The target is a transcription initiation factor IIB family protein from Halobacteriales.

Target sequence: MRNAYSVLNRELGLPVPPQQPVAFVPKLASEVDTSAETRHEASQIAERAAETGRSSGRNPAGVAAACLEIAATDTEDEITQEELAAAADVCSATVRSNRDTLKKQLRR

Starting minibinder sequence: MLKRIIRILKESGDRELQQAALYFFYYRYNMGSDEDAIEFFLYRAEREGKLEDAIRVLELVFSQ

All structures and outcomes here are computed rather than measured, with each effect drawn from a comparison of predicted interfaces.

## Round 1

What do A21G, L22I and F40Y do to the starting design, which is the first template?

Prediction: The variant is far less likely to bind, by the model, and the template stays. In the binder's second helix, Ala21 grazes target Leu8, while Leu22 nestles among target Tyr5, Leu8, Asn9 and Leu14. Phe40, in its third helix, lies against target Pro26, Arg39, His40 and Ser43. The variant has no reliable pose, so its contacts are unknown. Glycine may loosen the helix, or either reshaped side chain may fit poorly.

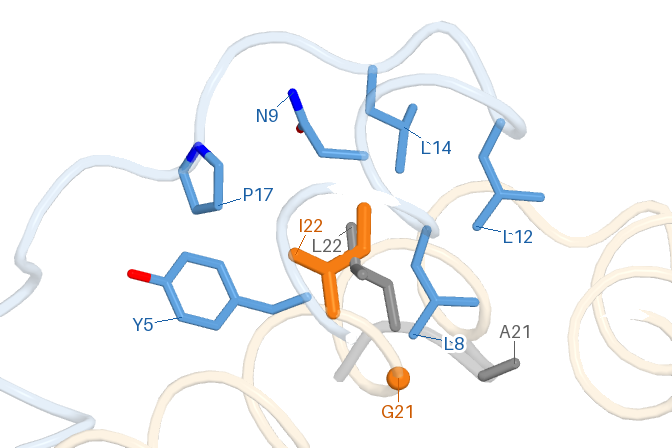
L22I and A21G near target Tyr5, Leu8, Asn9 and Leu14, with old side chains gray, new ones orange and target residues blue. The close-ups each come from a single predicted structure, whose polar contacts are dashed; the text goes by what most predictions agree on, which may be fewer bonds.

## Round 2

How does the binder fare with M31I, D36W and E39D?

Prediction: Modelled binding becomes much less likely, and none is kept. All three original residues meet target Arg39. Binder Met31 reaches it from a loop, also touching target Pro26 and Ser30, while Asp36 and Glu39 of the third helix form salt bridges to it. The variant cannot be placed with confidence. A lost charge or a branched loop residue could be responsible.

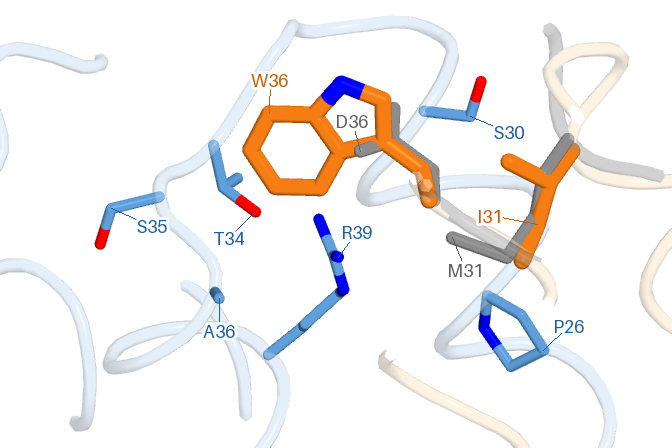
M31I and D36W laid onto the template's pose, near target Pro26, Ser30 and Arg39.

## Round 3

What happens with M31Y alone?

Prediction: This substitution makes the design far less likely to bind, by the model, and is dropped. The binder's flexible methionine fits against target Pro26, Ser30 and Arg39, whereas tyrosine yields no dependable complex. A rigid, bulky ring probably cannot follow the same surface.

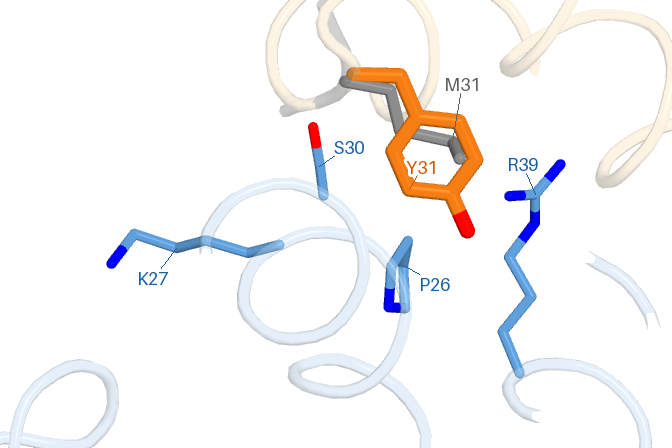
M31Y overlaid on the template's pose, beside target Pro26, Lys27, Ser30 and Arg39.

## Round 4

What follows from combining R15K, Q18M and F40Y?

Prediction: The computed chance of binding falls sharply, leaving the template unchanged. Early in the second helix, binder Arg15 brushes target Leu14 and binder Gln18 rests on target Leu12. No trustworthy pose shows what replaces these contacts. F40Y also appeared in round 1, which suggests its hydroxyl may be hard to accommodate, but neither round isolates it.

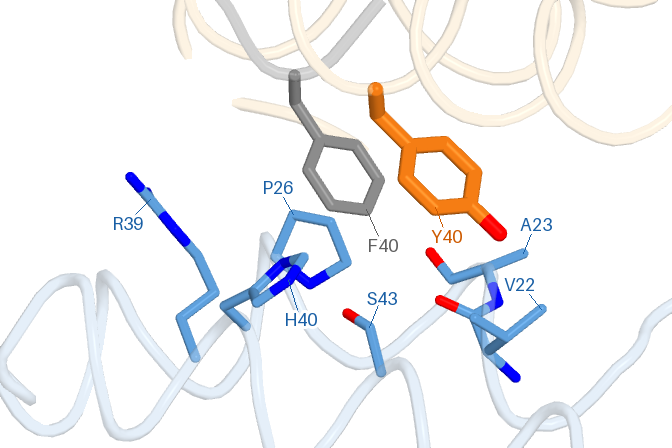
F40Y among target Pro26, Arg39, His40 and Ser43.

## Round 5

Does Y29L, near the end of the second helix, change anything?

Prediction: By the model, the design is more likely to bind, and it becomes the template. Binder Tyr29 lay against target Asn3. Leucine keeps that contact and also reaches target Tyr5, and elsewhere binder Arg15 settles against target Leu14. The smaller nonpolar side chain may fit more easily beside the target's aromatic ring.

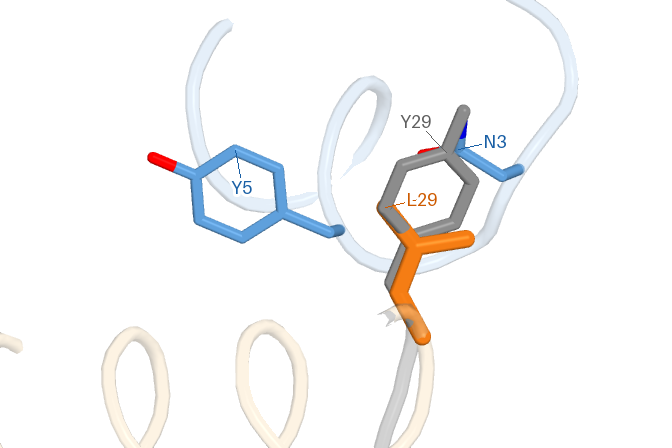
Y29L next to target Asn3 and Tyr5.

## Round 6

What is the effect of adding I6L, Y27H and G32Y?

Prediction: The model finds binding far less likely, so all three are set aside. In the template, Ile6 of the first helix touches target Leu8 and Glu11, binder Tyr27 leans on target Pro26, and the backbone of binder Gly32 hydrogen bonds to target Ser30. The variant's placement is uncertain. The loop may need glycine's backbone freedom, although the other substitutions could also disturb packing.

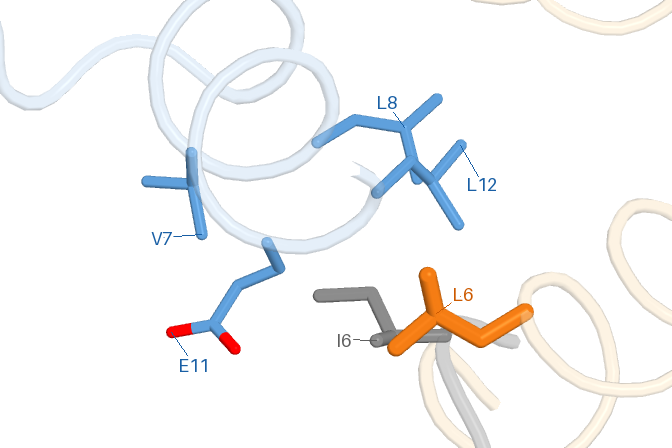
I6L superimposed on the template's pose, near target Val7, Leu8, Glu11 and Leu12.

## Round 7

Where do K10L, Y43I and R47E lead?

Prediction: They give a design much less likely to bind, by the model, and the template holds. Binder Lys10, in the first helix, forms a salt bridge with target Glu11. In the third helix, Arg47 pairs with target Glu47 and Tyr43 hydrogen bonds to target Gln44. No convincing pose emerges. Plausibly, the binder suffers from losing these polar partners and bringing an acid toward the target's glutamate.

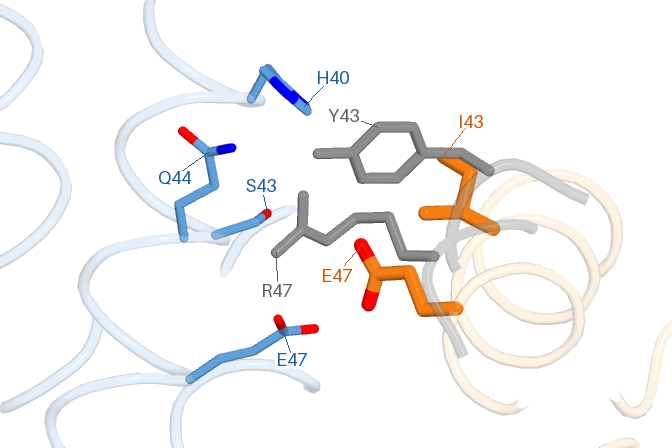
Y43I and R47E facing target His40, Ser43, Gln44 and Glu47.

## Round 8

How do E39D and R44M, both in the third helix, affect the design?

Prediction: Binding is more likely in the model, and both join Y29L in the template. Binder Asp39 keeps glutamate's salt bridge to target Arg39 and hydrogen bond to target His40. Binder Met44 gives up arginine's salt bridge to target Glu47 and only skims the surface. Binder Phe40 trades target His40 for Val25, and binder Tyr43 loses its hydrogen bond to the backbone of target His40. The shorter acid may hold its partners with less flexibility to lose, but the contacts do not clearly explain the gain, and neither substitution can claim it alone.

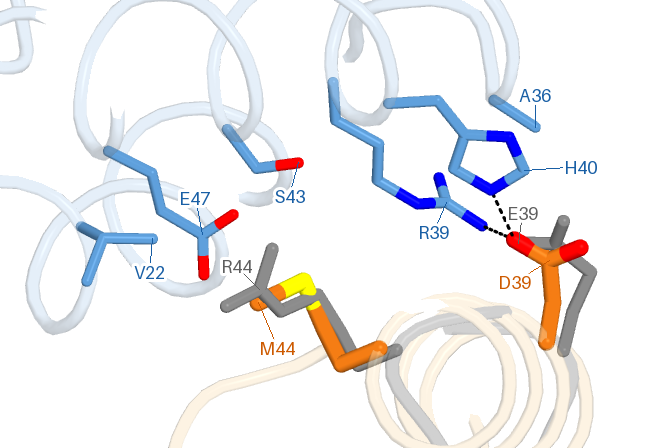
E39D and R44M with target Val22, Arg39, His40, Ser43 and Glu47.

## Round 9

What comes of R15N with D39F?

Prediction: The pair leaves the binder far less likely to bind, by the model, and is not carried forward. Binder Arg15 has only a glancing contact with target Leu14, whereas binder Asp39 engages target Arg39 and His40. The new contacts are unresolved, but phenylalanine offers neither the charge nor the hydrogen bond, making D39F the likelier cause.

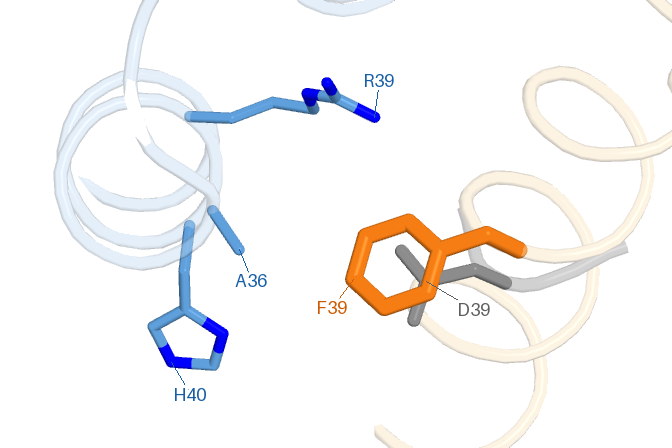
D39F beside target Ala36, Arg39 and His40.

## Round 10

What does the single substitution Y43D do?

Prediction: The modelled likelihood of binding drops steeply, and tyrosine stays. Binder Tyr43 lays its ring against target His40 and hydrogen bonds to target Gln44. With aspartate, the model settles on no firm arrangement. The short acid probably lacks both the reach and the broad surface used here.

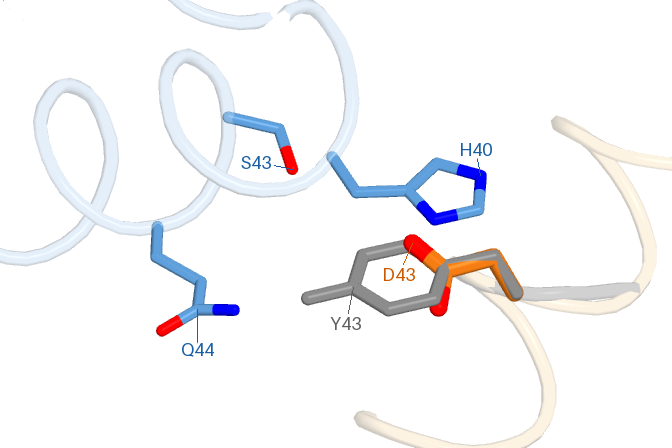
Y43D placed on the template's pose, near target His40, Ser43 and Gln44.

## Round 11

How does the second helix respond to A21I?

Prediction: The variant is less likely to bind, by the model, so alanine remains. Binder Ala21 lightly touches target Leu8, yet the larger isoleucine makes no lasting target contact. Binder Leu2 picks up target Leu8, but binder Gln19 and Leu29 lose target Leu14 and Tyr5, respectively. The added bulk may nudge the helices without filling any useful space.

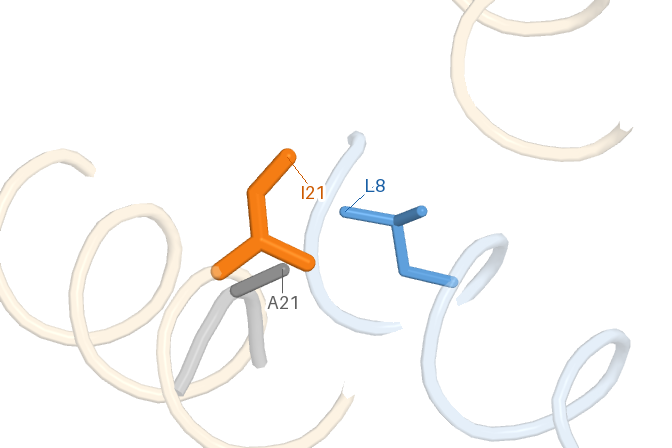
A21I near target Leu8.

## Round 12

What if R15L is paired with Y43R?

Prediction: According to the model, binding is far less likely, and the template is retained. Binder Arg15 is marginal to the interface, while binder Tyr43 holds target His40 and Gln44. The variant lacks a credible pose. Together with round 10, this suggests that neither charge stands in for the aromatic ring, though R15L may contribute.

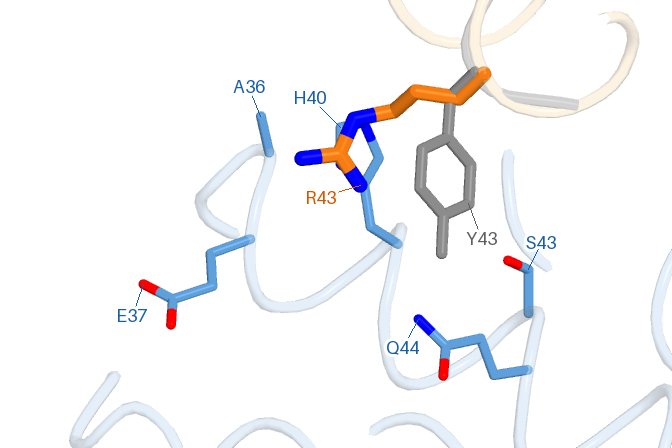
Y43R laid over the template's pose, with target Glu37, His40 and Gln44.

## Round 13

What results from L22S, L29Y and R47K together?

Prediction: This combination is much less likely to bind, by the model, and is discarded. Serine removes most of the nonpolar surface that binder Leu22 presents to target Tyr5, Leu8 and Leu14. L29Y undoes round 5, and R47K keeps the charge facing target Glu47 but alters its shape. With no secure pose to inspect, lost hydrophobic packing is a reasonable but unproven explanation.

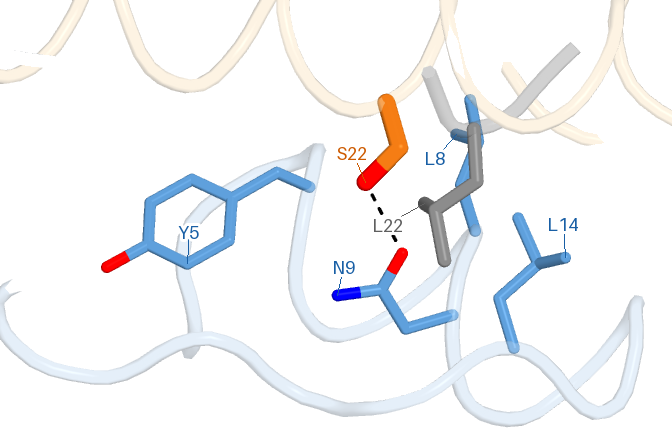
L22S amid target Tyr5, Leu8, Asn9 and Leu14.

## Round 14

What does L29E do by itself?

Prediction: The design is about as likely to bind as before, by the model, and the template keeps leucine. Binder Leu29 touches target Asn3 and Tyr5. Glutamate lets go of that tyrosine but stays against the asparagine and hydrogen bonds to it. The polar contact seems to compensate for the lost packing.

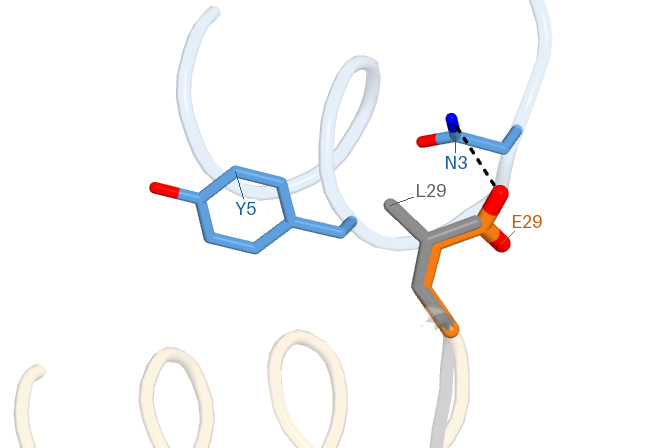
L29E alongside target Asn3 and Tyr5.

## Round 15

How do Q18M, M31F and D39E play out?

Prediction: Predicted binding is far less likely, and no substitution is adopted. In the template, Gln18 meets target Leu12, Met31 meets target Pro26 and Arg39, and Asp39 pairs with that same arginine. The variant's contacts cannot be read reliably. Glutamate at binder position 39 made equivalent contacts earlier, so suspicion falls more on the ring at 31, echoing round 3. Q18M remains a possible contributor.

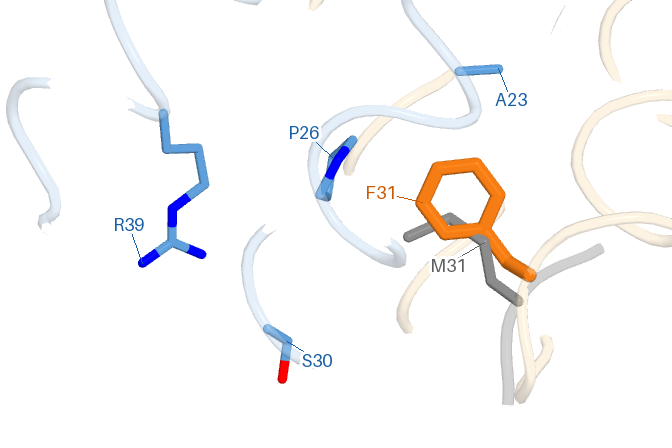
M31F near target Ala23, Pro26, Ser30 and Arg39.

## Round 16

What is the outcome of L22M with Y43G?

Prediction: The model makes this variant much less likely to bind, so the template stands. Glycine removes the binder side chain that meets target His40 and Gln44, and may weaken the third helix. Methionine stays nonpolar but could fit differently from leucine against target Tyr5 and Leu8. No clear pose is available, and the two effects cannot be separated.

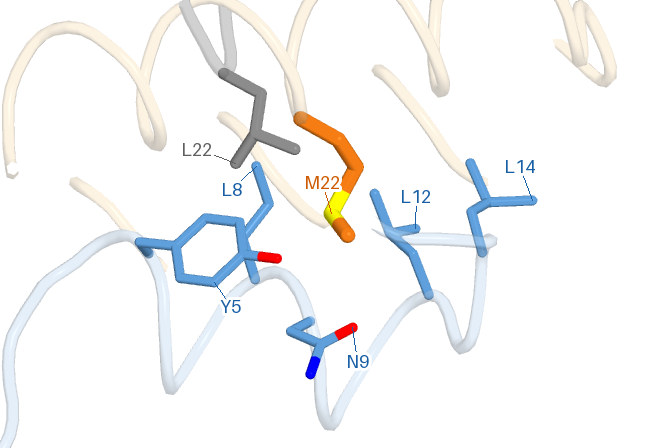
L22M surrounded by target Tyr5, Leu8, Asn9, Leu12 and Leu14.

## Round 17

What happens when Y23N, L29E and D36E come together?

Prediction: The result is more likely to bind, by the model, and all three enter the template. Binder position 23 has no persistent target contact before or after. Binder Glu29 again exchanges packing on target Tyr5 for a hydrogen bond to target Asn3. Binder Glu36 still lies against target Arg39, but loses aspartate's salt bridge and hydrogen bonds to target Ser30, near the like charge of target Asp33. Since L29E alone was neutral, the gain presumably involves the other substitutions or their combination, which these mixed contacts do not settle.

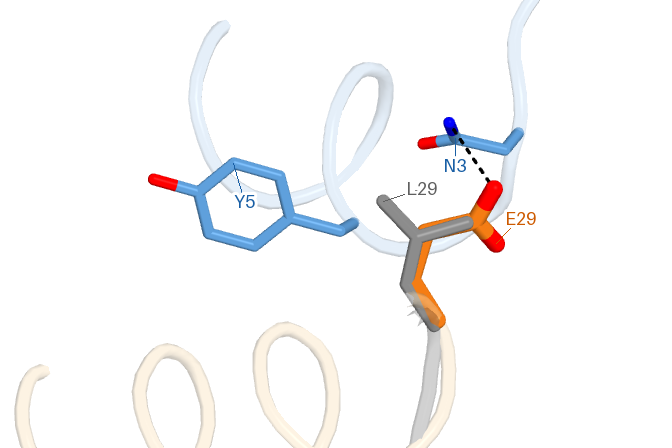
L29E with target Asn3 and Tyr5.

## Round 18

How does the design fare with A21K and M31Y?

Prediction: Its chance of binding is far lower in the model, and neither is kept. Binder Ala21 just reaches target Leu8, and binder Met31 fits against target Pro26, Ser30 and Arg39. The variant has no well-defined placement. M31Y was damaging alone and may be sufficient here, though lysine could also crowd position 21.

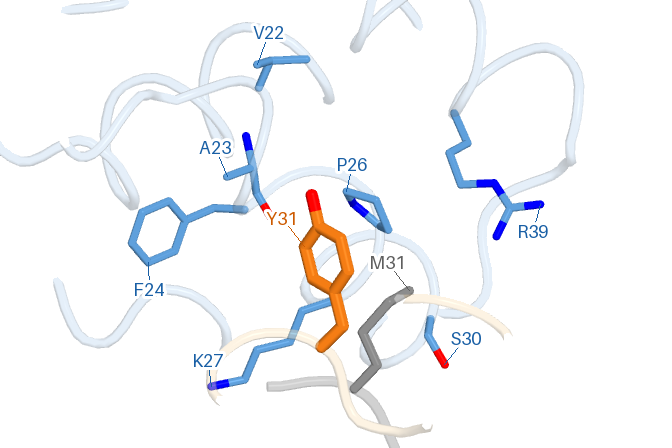
M31Y by target Pro26, Lys27, Ser30 and Arg39.

## The resulting design

The best design is the template from round 17. It differs from the start by Y23N, Y29E, D36E, E39D and R44M and is, by the model, far more likely to bind.

Final sequence: MLKRIIRILKESGDRELQQAALNFFYYRENMGSDEEAIDFFLYMAEREGKLEDAIRVLELVFSQ

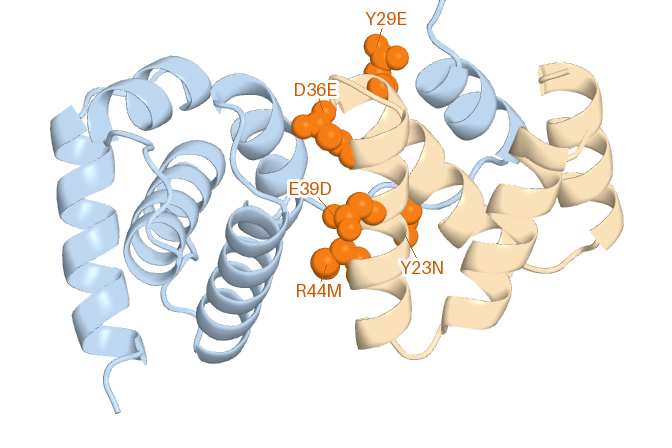
The whole final complex, with the target pale blue, the binder pale orange and side chains that differ from the start as orange spheres.

## What does this target want from a binder?

The predictions favor a nonpolar face against target Ala4, Tyr5, Val7, Leu8, Leu12 and Leu14, supplied by binder Leu2, Ile6, Leu9, Leu22 and Phe25. Beside it, small alanine is preferred at binder position 21. Position 29 is more accommodating, accepting leucine for packing or glutamate for a hydrogen bond.

Around target Pro26 and Ser30, the favored binder has flexible Met31, a glycine at 32, and aromatic Tyr27 and Phe40. Acids at binder positions 36 and 39 face target Arg39, with glutamate and aspartate, respectively, in the best design. Binder Tyr43 offers a ring to target His40 and a hydrogen bond to target Gln44. Binder Lys10 and Arg47 pair with target Glu11 and Glu47, although not every salt bridge is needed, as those from binder positions 36 and 44 disappear in improved designs.

The predictions argue most directly against tyrosine at binder position 31, aspartate at 43 and, less strongly, isoleucine at 21, each tested alone. They also favor keeping binder Leu22, Gly32, Phe40, the acid at 39 and the positive charges at 10 and 47, though that evidence comes only from combined substitutions.